Client: An arginine on a helix of the penicillinase repressor, a bacterial DNA-binding protein, sits against the nanobody I want to understand. Here is the target: MKRPPLANAELAVMELLWDEDQMTARQIREQLYPNTTKAQHGTVQRLLQRLEDKGYVVRDTSQPVLFFSAAVSRRAYAGSQLEALAAKLTGGSLAPLITHFVEQKKISHEDIEQLRAILDDHREEGGQS

And the starting nanobody: QVQLVESGGGSVQAGGSLRLSCAASGVISGIDYTGWFRQAPGKQREFVAAIDTDDDSTYYADSVKGRFTITRDNAKNTMYLQMDSLKPEDTAVYYCNAFKFITRRTYVVYWGQGTQVTVSS

A model of the two together, with the target as the first chain:
């Protein structure tokens, strides 16, 4: 399922939820807006509602207070963003994007070796018939 | 310690309205959230509505949004749940609660005794 993209404020909420198992709306507000209590009354509520509507956040209604948690992992979100960028700019291929980082020497040797290992594993699996 | 007493429950026909009250007494300073939960026969207790005592923001279960309204009267230390357009599915024992953080990850919860709401078709 393709989910709508995140606005900057929505991503900030997700970053908190990816770091914690669950949070109340009060805890989210205190982290995002530590010095602005009244001006932000509805902001976190609206962000959480939008994130729920987009499928990124779930609420736990079985607890003594309303807790929220991430429904989509940080890795899954990051992957979807790379796919969207490739679809938009490179015809759905990640190779030109990776080539840029390799040619600009912006990818570490450790990352190259890790990527090579991952690609070798998938080639072996895909070669079975 | 906090004591909570619900009132205002009763029987009503579908489409009707009820207003629940939750009066708080005892040491009520430092309460972070107050709210309403309900439990229908054979079901788990579920969230209905809550209010943040710091900024008065309100939260509702999807099943009651647009029909129920939670409000608070600080002068009377009383919280209210206005329930409009009631449906048979709203039949349950309604509990108010008060929630207080002790640390960032630990808390204490106080519950009322419950008040019955019955909605007949």

How do they meet?

Consultant: Every structure and outcome here is a computed prediction, with no experiment behind it. Numbering runs sequentially along each chain, without an antibody scheme. That arginine, the target's Arg26, forms salt bridges with binder Asp32 and Asp52, while its neighbor Arg29 pairs with binder Asp54 and Asp55. The nanobody's framework and CDR3 pack against a target loop carrying Pro64, Val65 and Leu66. Each design is compared with the working design, meaning the best so far.

Client: What do Asp55Gln and Tyr59Phe, both in CDR2, do?

Consultant: They leave predicted binding about the same, so neither is kept. Gln55 still lies against the target's His41, but loses the backbone hydrogen bond there and the salt bridge to Arg29. Phe59 covers the target's Ala25, Gln45 and Leu66 as tyrosine does, suggesting the hydroxyl is dispensable.

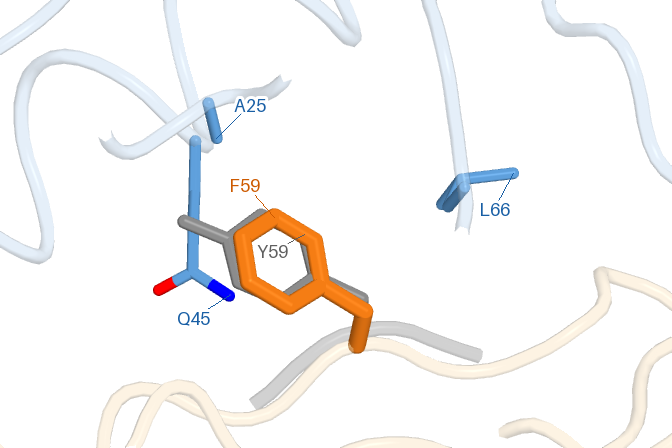
Tyr59Phe beside target Ala25, Gln45 and Leu66, with the old side chain gray, the new one orange and target residues blue. The close-ups each come from a single predicted structure, whose polar contacts are dashed; only those that persist from model to model count as bonds in the text.

Client: What about Thr58Gln, also in CDR2?

Consultant: It is expected neither to help nor to hurt, and the working design stays. Either residue makes a backbone hydrogen bond with the target's Gln45, which probably depends little on the side chain.

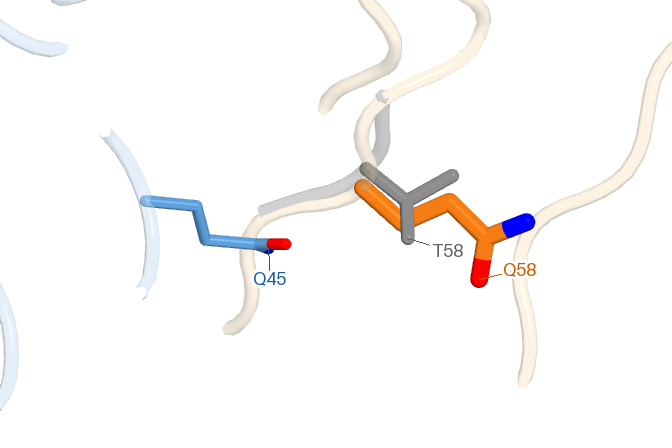
Thr58Gln with the target's Gln45.

Client: And Thr58Gln together with Val108Ile in CDR3?

Consultant: That pair is predicted to strengthen binding, and both enter the working design. Gln58 keeps the bond to target Gln45. Since it changes little alone, the difference points to Ile108, yet neither valine nor isoleucine there touches the target steadily. Binder Arg104 even loses a salt bridge to target Glu20, so the contacts don't explain the gain.

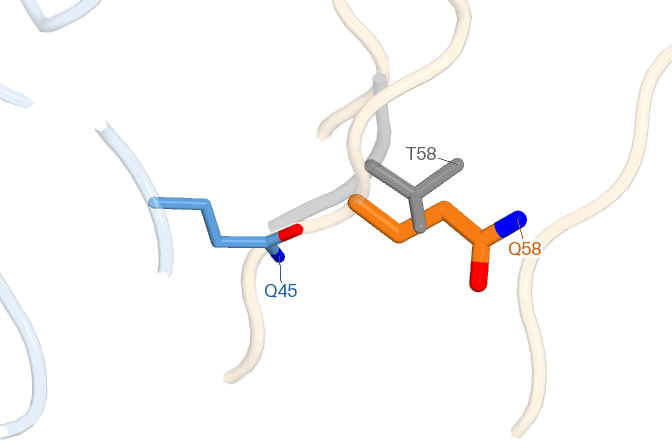
Thr58Gln shown against target Gln45.

Client: How do Asp54Leu and Tyr59Phe fare?

Consultant: Predicted binding hardly moves, and they are set aside. Leu54 trades a salt bridge with the target's Arg29 for packing on Arg26. Phe59 holds target Ala25, Gln45 and Leu66 but leaves Phe68. Binder Asp55 remains available to Arg29, which may cushion the lost charge.

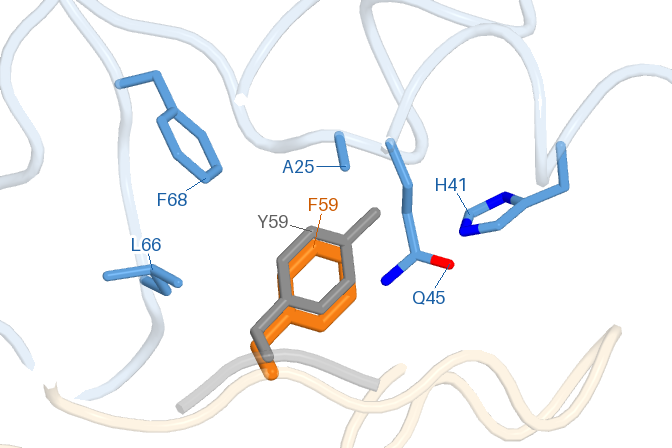
Tyr59Phe among target Ala25, His41, Gln45, Leu66 and Phe68.

Client: Suppose we take Gln58Thr, with Arg104Pro in CDR3?

Consultant: No real change in binding is expected, so the working design stands. Thr58 keeps the backbone hydrogen bond with target Gln45, and Pro104 keeps the one with target Gln27. Even proline serves, which suggests the arginine's charge matters little here.

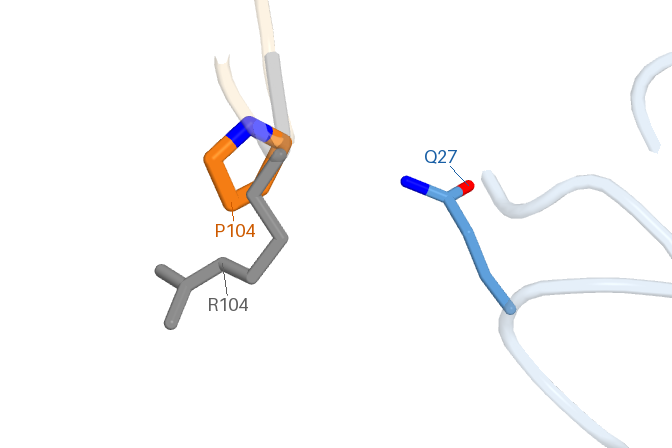
Arg104Pro next to the target's Gln27.

Client: What does Asp55Tyr do?

Consultant: It is predicted to weaken binding and is dropped. Aspartate packs on the target's Arg29 and His41 and pairs with the arginine's charge. Tyrosine leaves Arg29 for Thr36, Lys38 and His41, with a backbone hydrogen bond to the histidine. Glutamine loses that salt bridge too without evident cost, albeit alongside Tyr59Phe, so the ring's bulk may be part of the trouble.

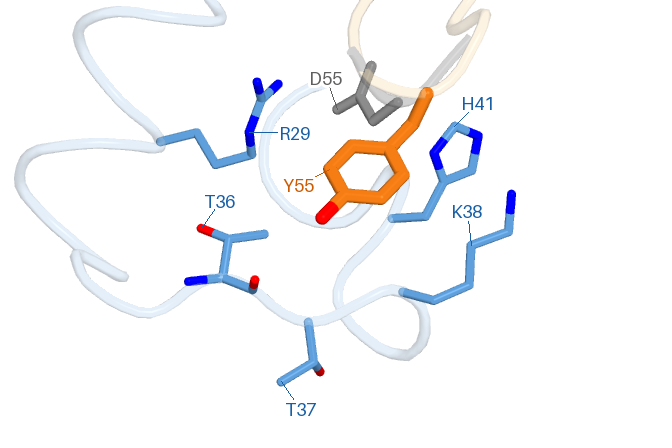
Asp55Tyr with target Arg29, Thr36, Thr37, Lys38 and His41.

Client: How about Tyr59Phe, with Phe99Leu and Ile102Leu in CDR3?

Consultant: Together they are expected to help, and all three are carried forward. Phe59 keeps the tyrosine's contacts with target Ala25, Gln45, Leu66 and Phe68. Leu99 packs on target Pro64 as well as Val65, where phenylalanine meets only the valine, and position 102 has no lasting contact either way. Binder Phe101 also reaches Val65, while Tyr33 lets go of target Thr24 and Arg26. A closer fit to the nonpolar loop is plausible, but no single substitution can take the credit.

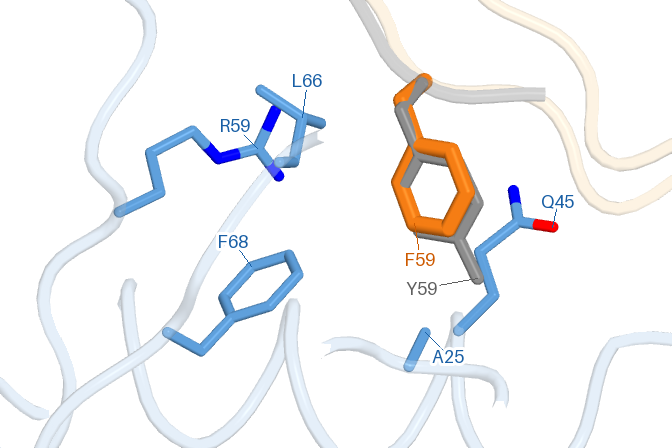
Tyr59Phe amid target Ala25, Gln45, Arg59, Leu66 and Phe68.

Client: And Tyr107Trp, further along CDR3?

Consultant: The prediction is essentially level, so tyrosine stays. It hydrogen-bonds to the target's Gln63 and packs on Pro64 and Val65. Tryptophan gives up that bond and the proline but lies against Gln63, Val65 and Phe67, apparently a fair exchange.

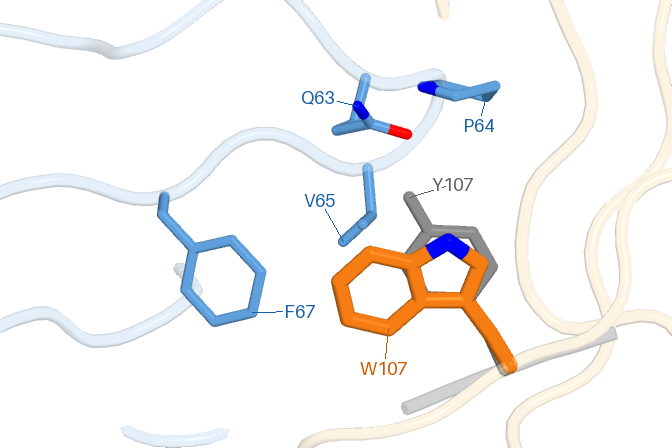
Tyr107Trp beside target Gln63, Pro64, Val65 and Phe67.

Client: What happens with Asp32Glu in CDR1?

Consultant: Binding is predicted to hold steady, and the substitution is not adopted. Glutamate keeps the packing and backbone hydrogen bond with the target's Arg26 but loses the salt bridge. Binder Tyr33 returns to target Thr24 and Arg26, which may compensate.

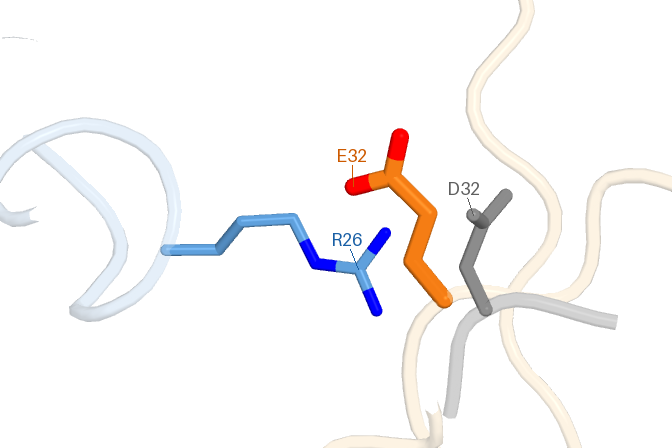
Asp32Glu with the target's Arg26.

Client: What of Asp32Asn, Ser57Arg in CDR2 and Asn97Gln in CDR3?

Consultant: That combination is predicted to weaken binding sharply and is discarded. In the working design, Asp32 pairs with target Arg26, Ser57 rests on Gln45, and Asn97 grazes Pro64. Afterward the nanobody has no reliable placement, so new contacts can't be read. Removing a negative charge and adding a positive one may suit this arginine-bearing surface poorly, but the cause isn't isolated.

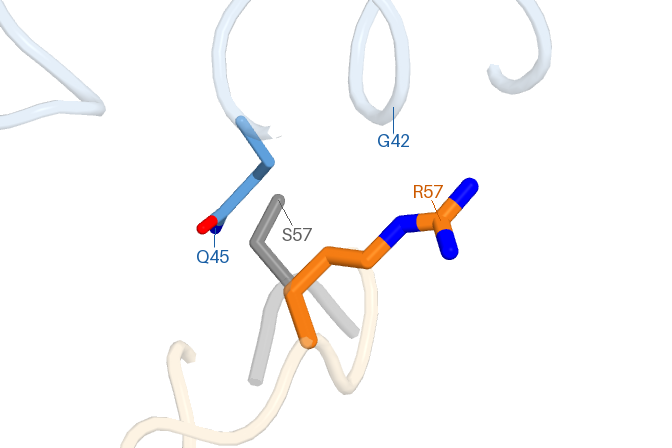
Ser57Arg near target Gly42 and Gln45.

Client: And Tyr107Leu with Val109Ile, both in CDR3?

Consultant: They are expected to hurt a great deal, and neither is kept. Leu107 only brushes the target's Gln63 and Val65, losing tyrosine's hydrogen bond and its packing on Pro64. Ile109 sits on Pro64 just as valine does. With tryptophan tolerated at 107, the loss of a broad ring is the likelier cause, though Ile109 may contribute.

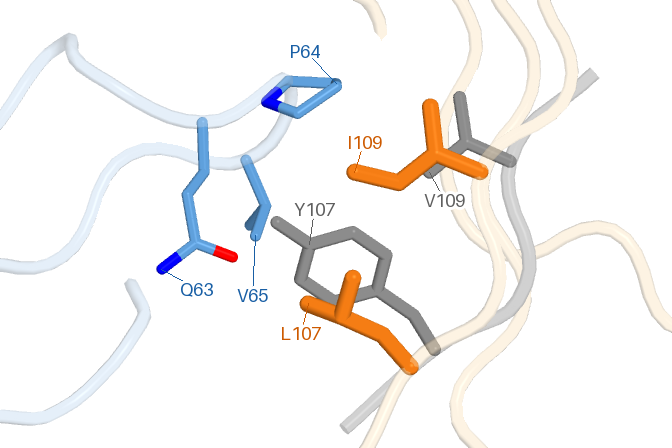
Tyr107Leu and Val109Ile with target Gln63, Pro64 and Val65.

Client: How do Arg105Glu and Tyr107Ile compare, in the same loop?

Consultant: Weaker binding is predicted, so the working design is unchanged. Arg105 skims the target's Gln22 and Phe67, whereas glutamate finds no steady partner. Ile107 packs on target Val65 and Phe67 but loses Gln63 and Pro64. This again fits an aromatic preference at 107, although the charge reversal could also matter.

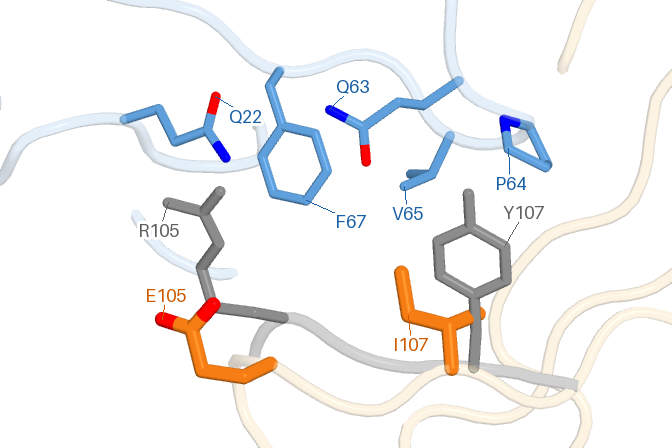
Tyr107Ile and Arg105Glu with target Gln22, Gln63, Pro64, Val65 and Phe67.

Client: What about Tyr33Arg in CDR1 with Ser57Asn?

Consultant: The pair is expected to hurt badly and is left behind. Tyr33 packs on the target's Val65 and Ser57 on its Gln45, but with the substitutions no trustworthy arrangement of the complex emerges. Arginine at 33 would put positive charge near the valine and target Arg26, a plausible mismatch, though Asn57 can't be cleared.

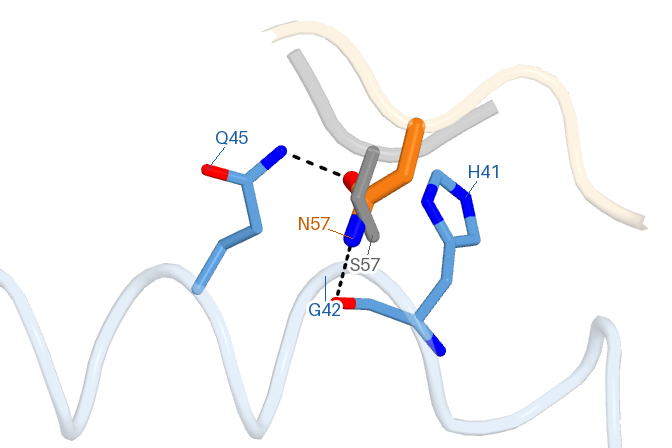
Ser57Asn near target His41, Gly42 and Gln45.

Client: And Asn97Gly alone?

Consultant: It is predicted to weaken binding, so asparagine stays. Its light touch on the target's Pro64 disappears, while framework Phe37 loses target Ser62 and Gln63, and framework Phe47 loses Thr61. Binder Lys65 also comes close to the like-charged target Arg59. Glycine may loosen the base of CDR3 and shift the neighboring surface.

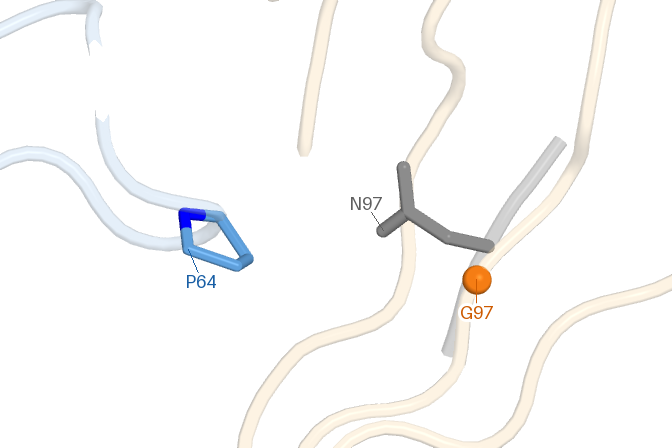
Asn97Gly beside the target's Pro64.

Client: What does Ser57Met bring?

Consultant: No appreciable difference in predicted binding, and serine remains. Methionine keeps the contact with target Gln45 and reaches Ala25, but binder Phe59 loses Gln45 and Tyr107 loses Pro64. There seems to be room for a longer side chain, without net benefit.

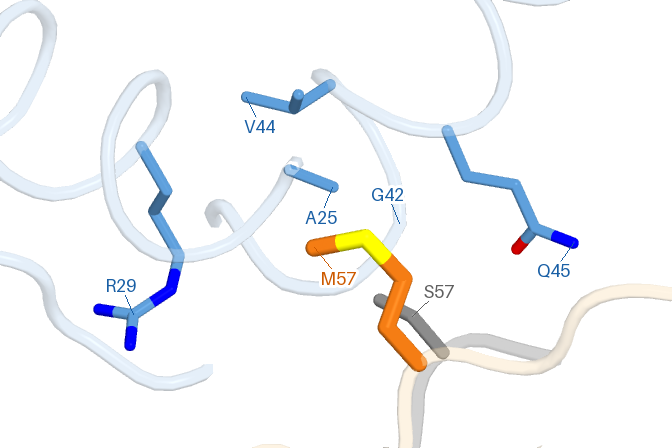
Ser57Met among target Ala25, Arg29, Gly42, Val44 and Gln45.

Client: How about Ala50Met in CDR2 with Arg105Trp?

Consultant: Their expected effect is neutral, and they aren't retained. Alanine scarcely reaches the target's Pro64, while methionine packs on Val65 and Leu66. Trp105 loses arginine's faint contacts with target Gln22 and Phe67. Binder Phe37 and Ser57 shed contacts too, perhaps offsetting the new packing.

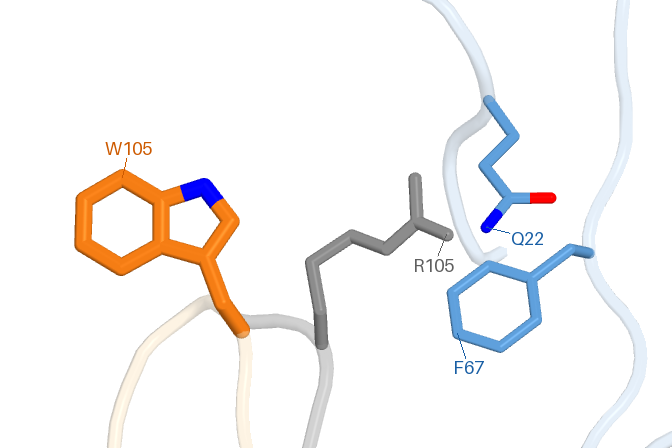
Arg105Trp with target Gln22 and Phe67.

Client: And Asp52Trp in CDR2?

Consultant: It is predicted to strengthen binding and joins the working design. Aspartate's salt bridge with the target's Arg26 gives way to packing on Thr24, Arg26 and Val65. A broad ring can lie along an arginine while covering nonpolar surface, which may outweigh the lost charge, especially as binder Asp32 keeps its salt bridge. Binder Tyr33 and Asn97 also gain hydrogen bonds to the backbone of target Leu66 and Pro64, respectively, though binder Phe37 loses target Ser62 and Gln63.

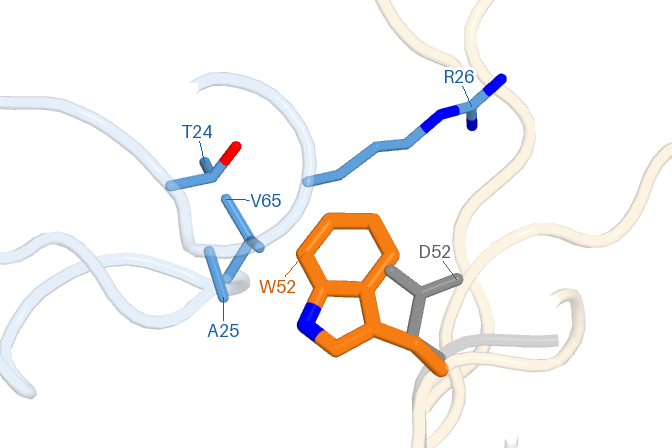
Asp52Trp with target Thr24, Ala25, Arg26 and Val65.

Client: Which design is best overall?

Consultant: That one, carrying Asp52Trp, Thr58Gln, Tyr59Phe, Phe99Leu, Ile102Leu and Val108Ile. It is predicted to bind far more strongly than the start, with moderate confidence in the modelled interface. Its sequence is: QVQLVESGGGSVQAGGSLRLSCAASGVISGIDYTGWFRQAPGKQREFVAAIWTDDDSQFYADSVKGRFTITRDNAKNTMYLQMDSLKPEDTAVYYCNALKFLTRRTYIVYWGQGTQVTVSS

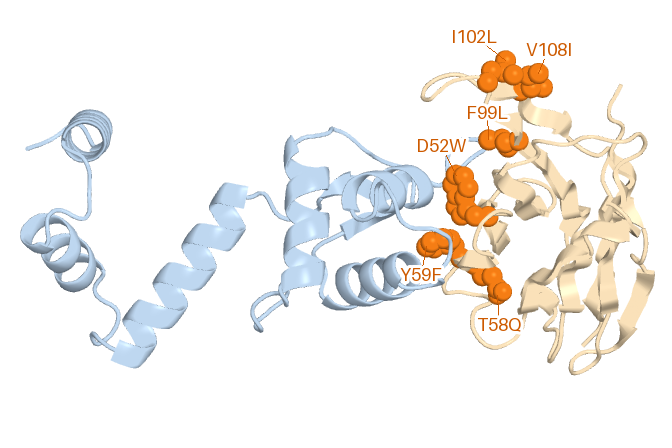
The whole final complex, with the target pale blue, the binder pale orange and side chains that differ from the start as orange spheres.

Client: So what does this target want from a binder?

Consultant: The predictions favor broad nonpolar coverage of the target's Pro64, Val65 and Leu66, supplied by binder Tyr33, Leu99, Phe101, Tyr107 and Val109, with framework Phe37, Phe47 and Trp111. They favor tryptophan at binder 52, spanning target Arg26 and Val65, and an aromatic ring at 59 over target Ala25, Gln45 and Leu66. Binder aspartates at 32, 54 and 55 complement the target's arginines, though individual salt bridges appear expendable. Binder 58 and 104 tolerate different side chains, while isoleucine at 108 is favored for no visible reason.

The predictions disfavor tyrosine at binder 55 and glycine at 97. Less certainly, because those substitutions come in combinations, they argue against replacing the ring at 107 with leucine or isoleucine, and against putting arginine at 33 or 57 to face a surface that is already positively charged.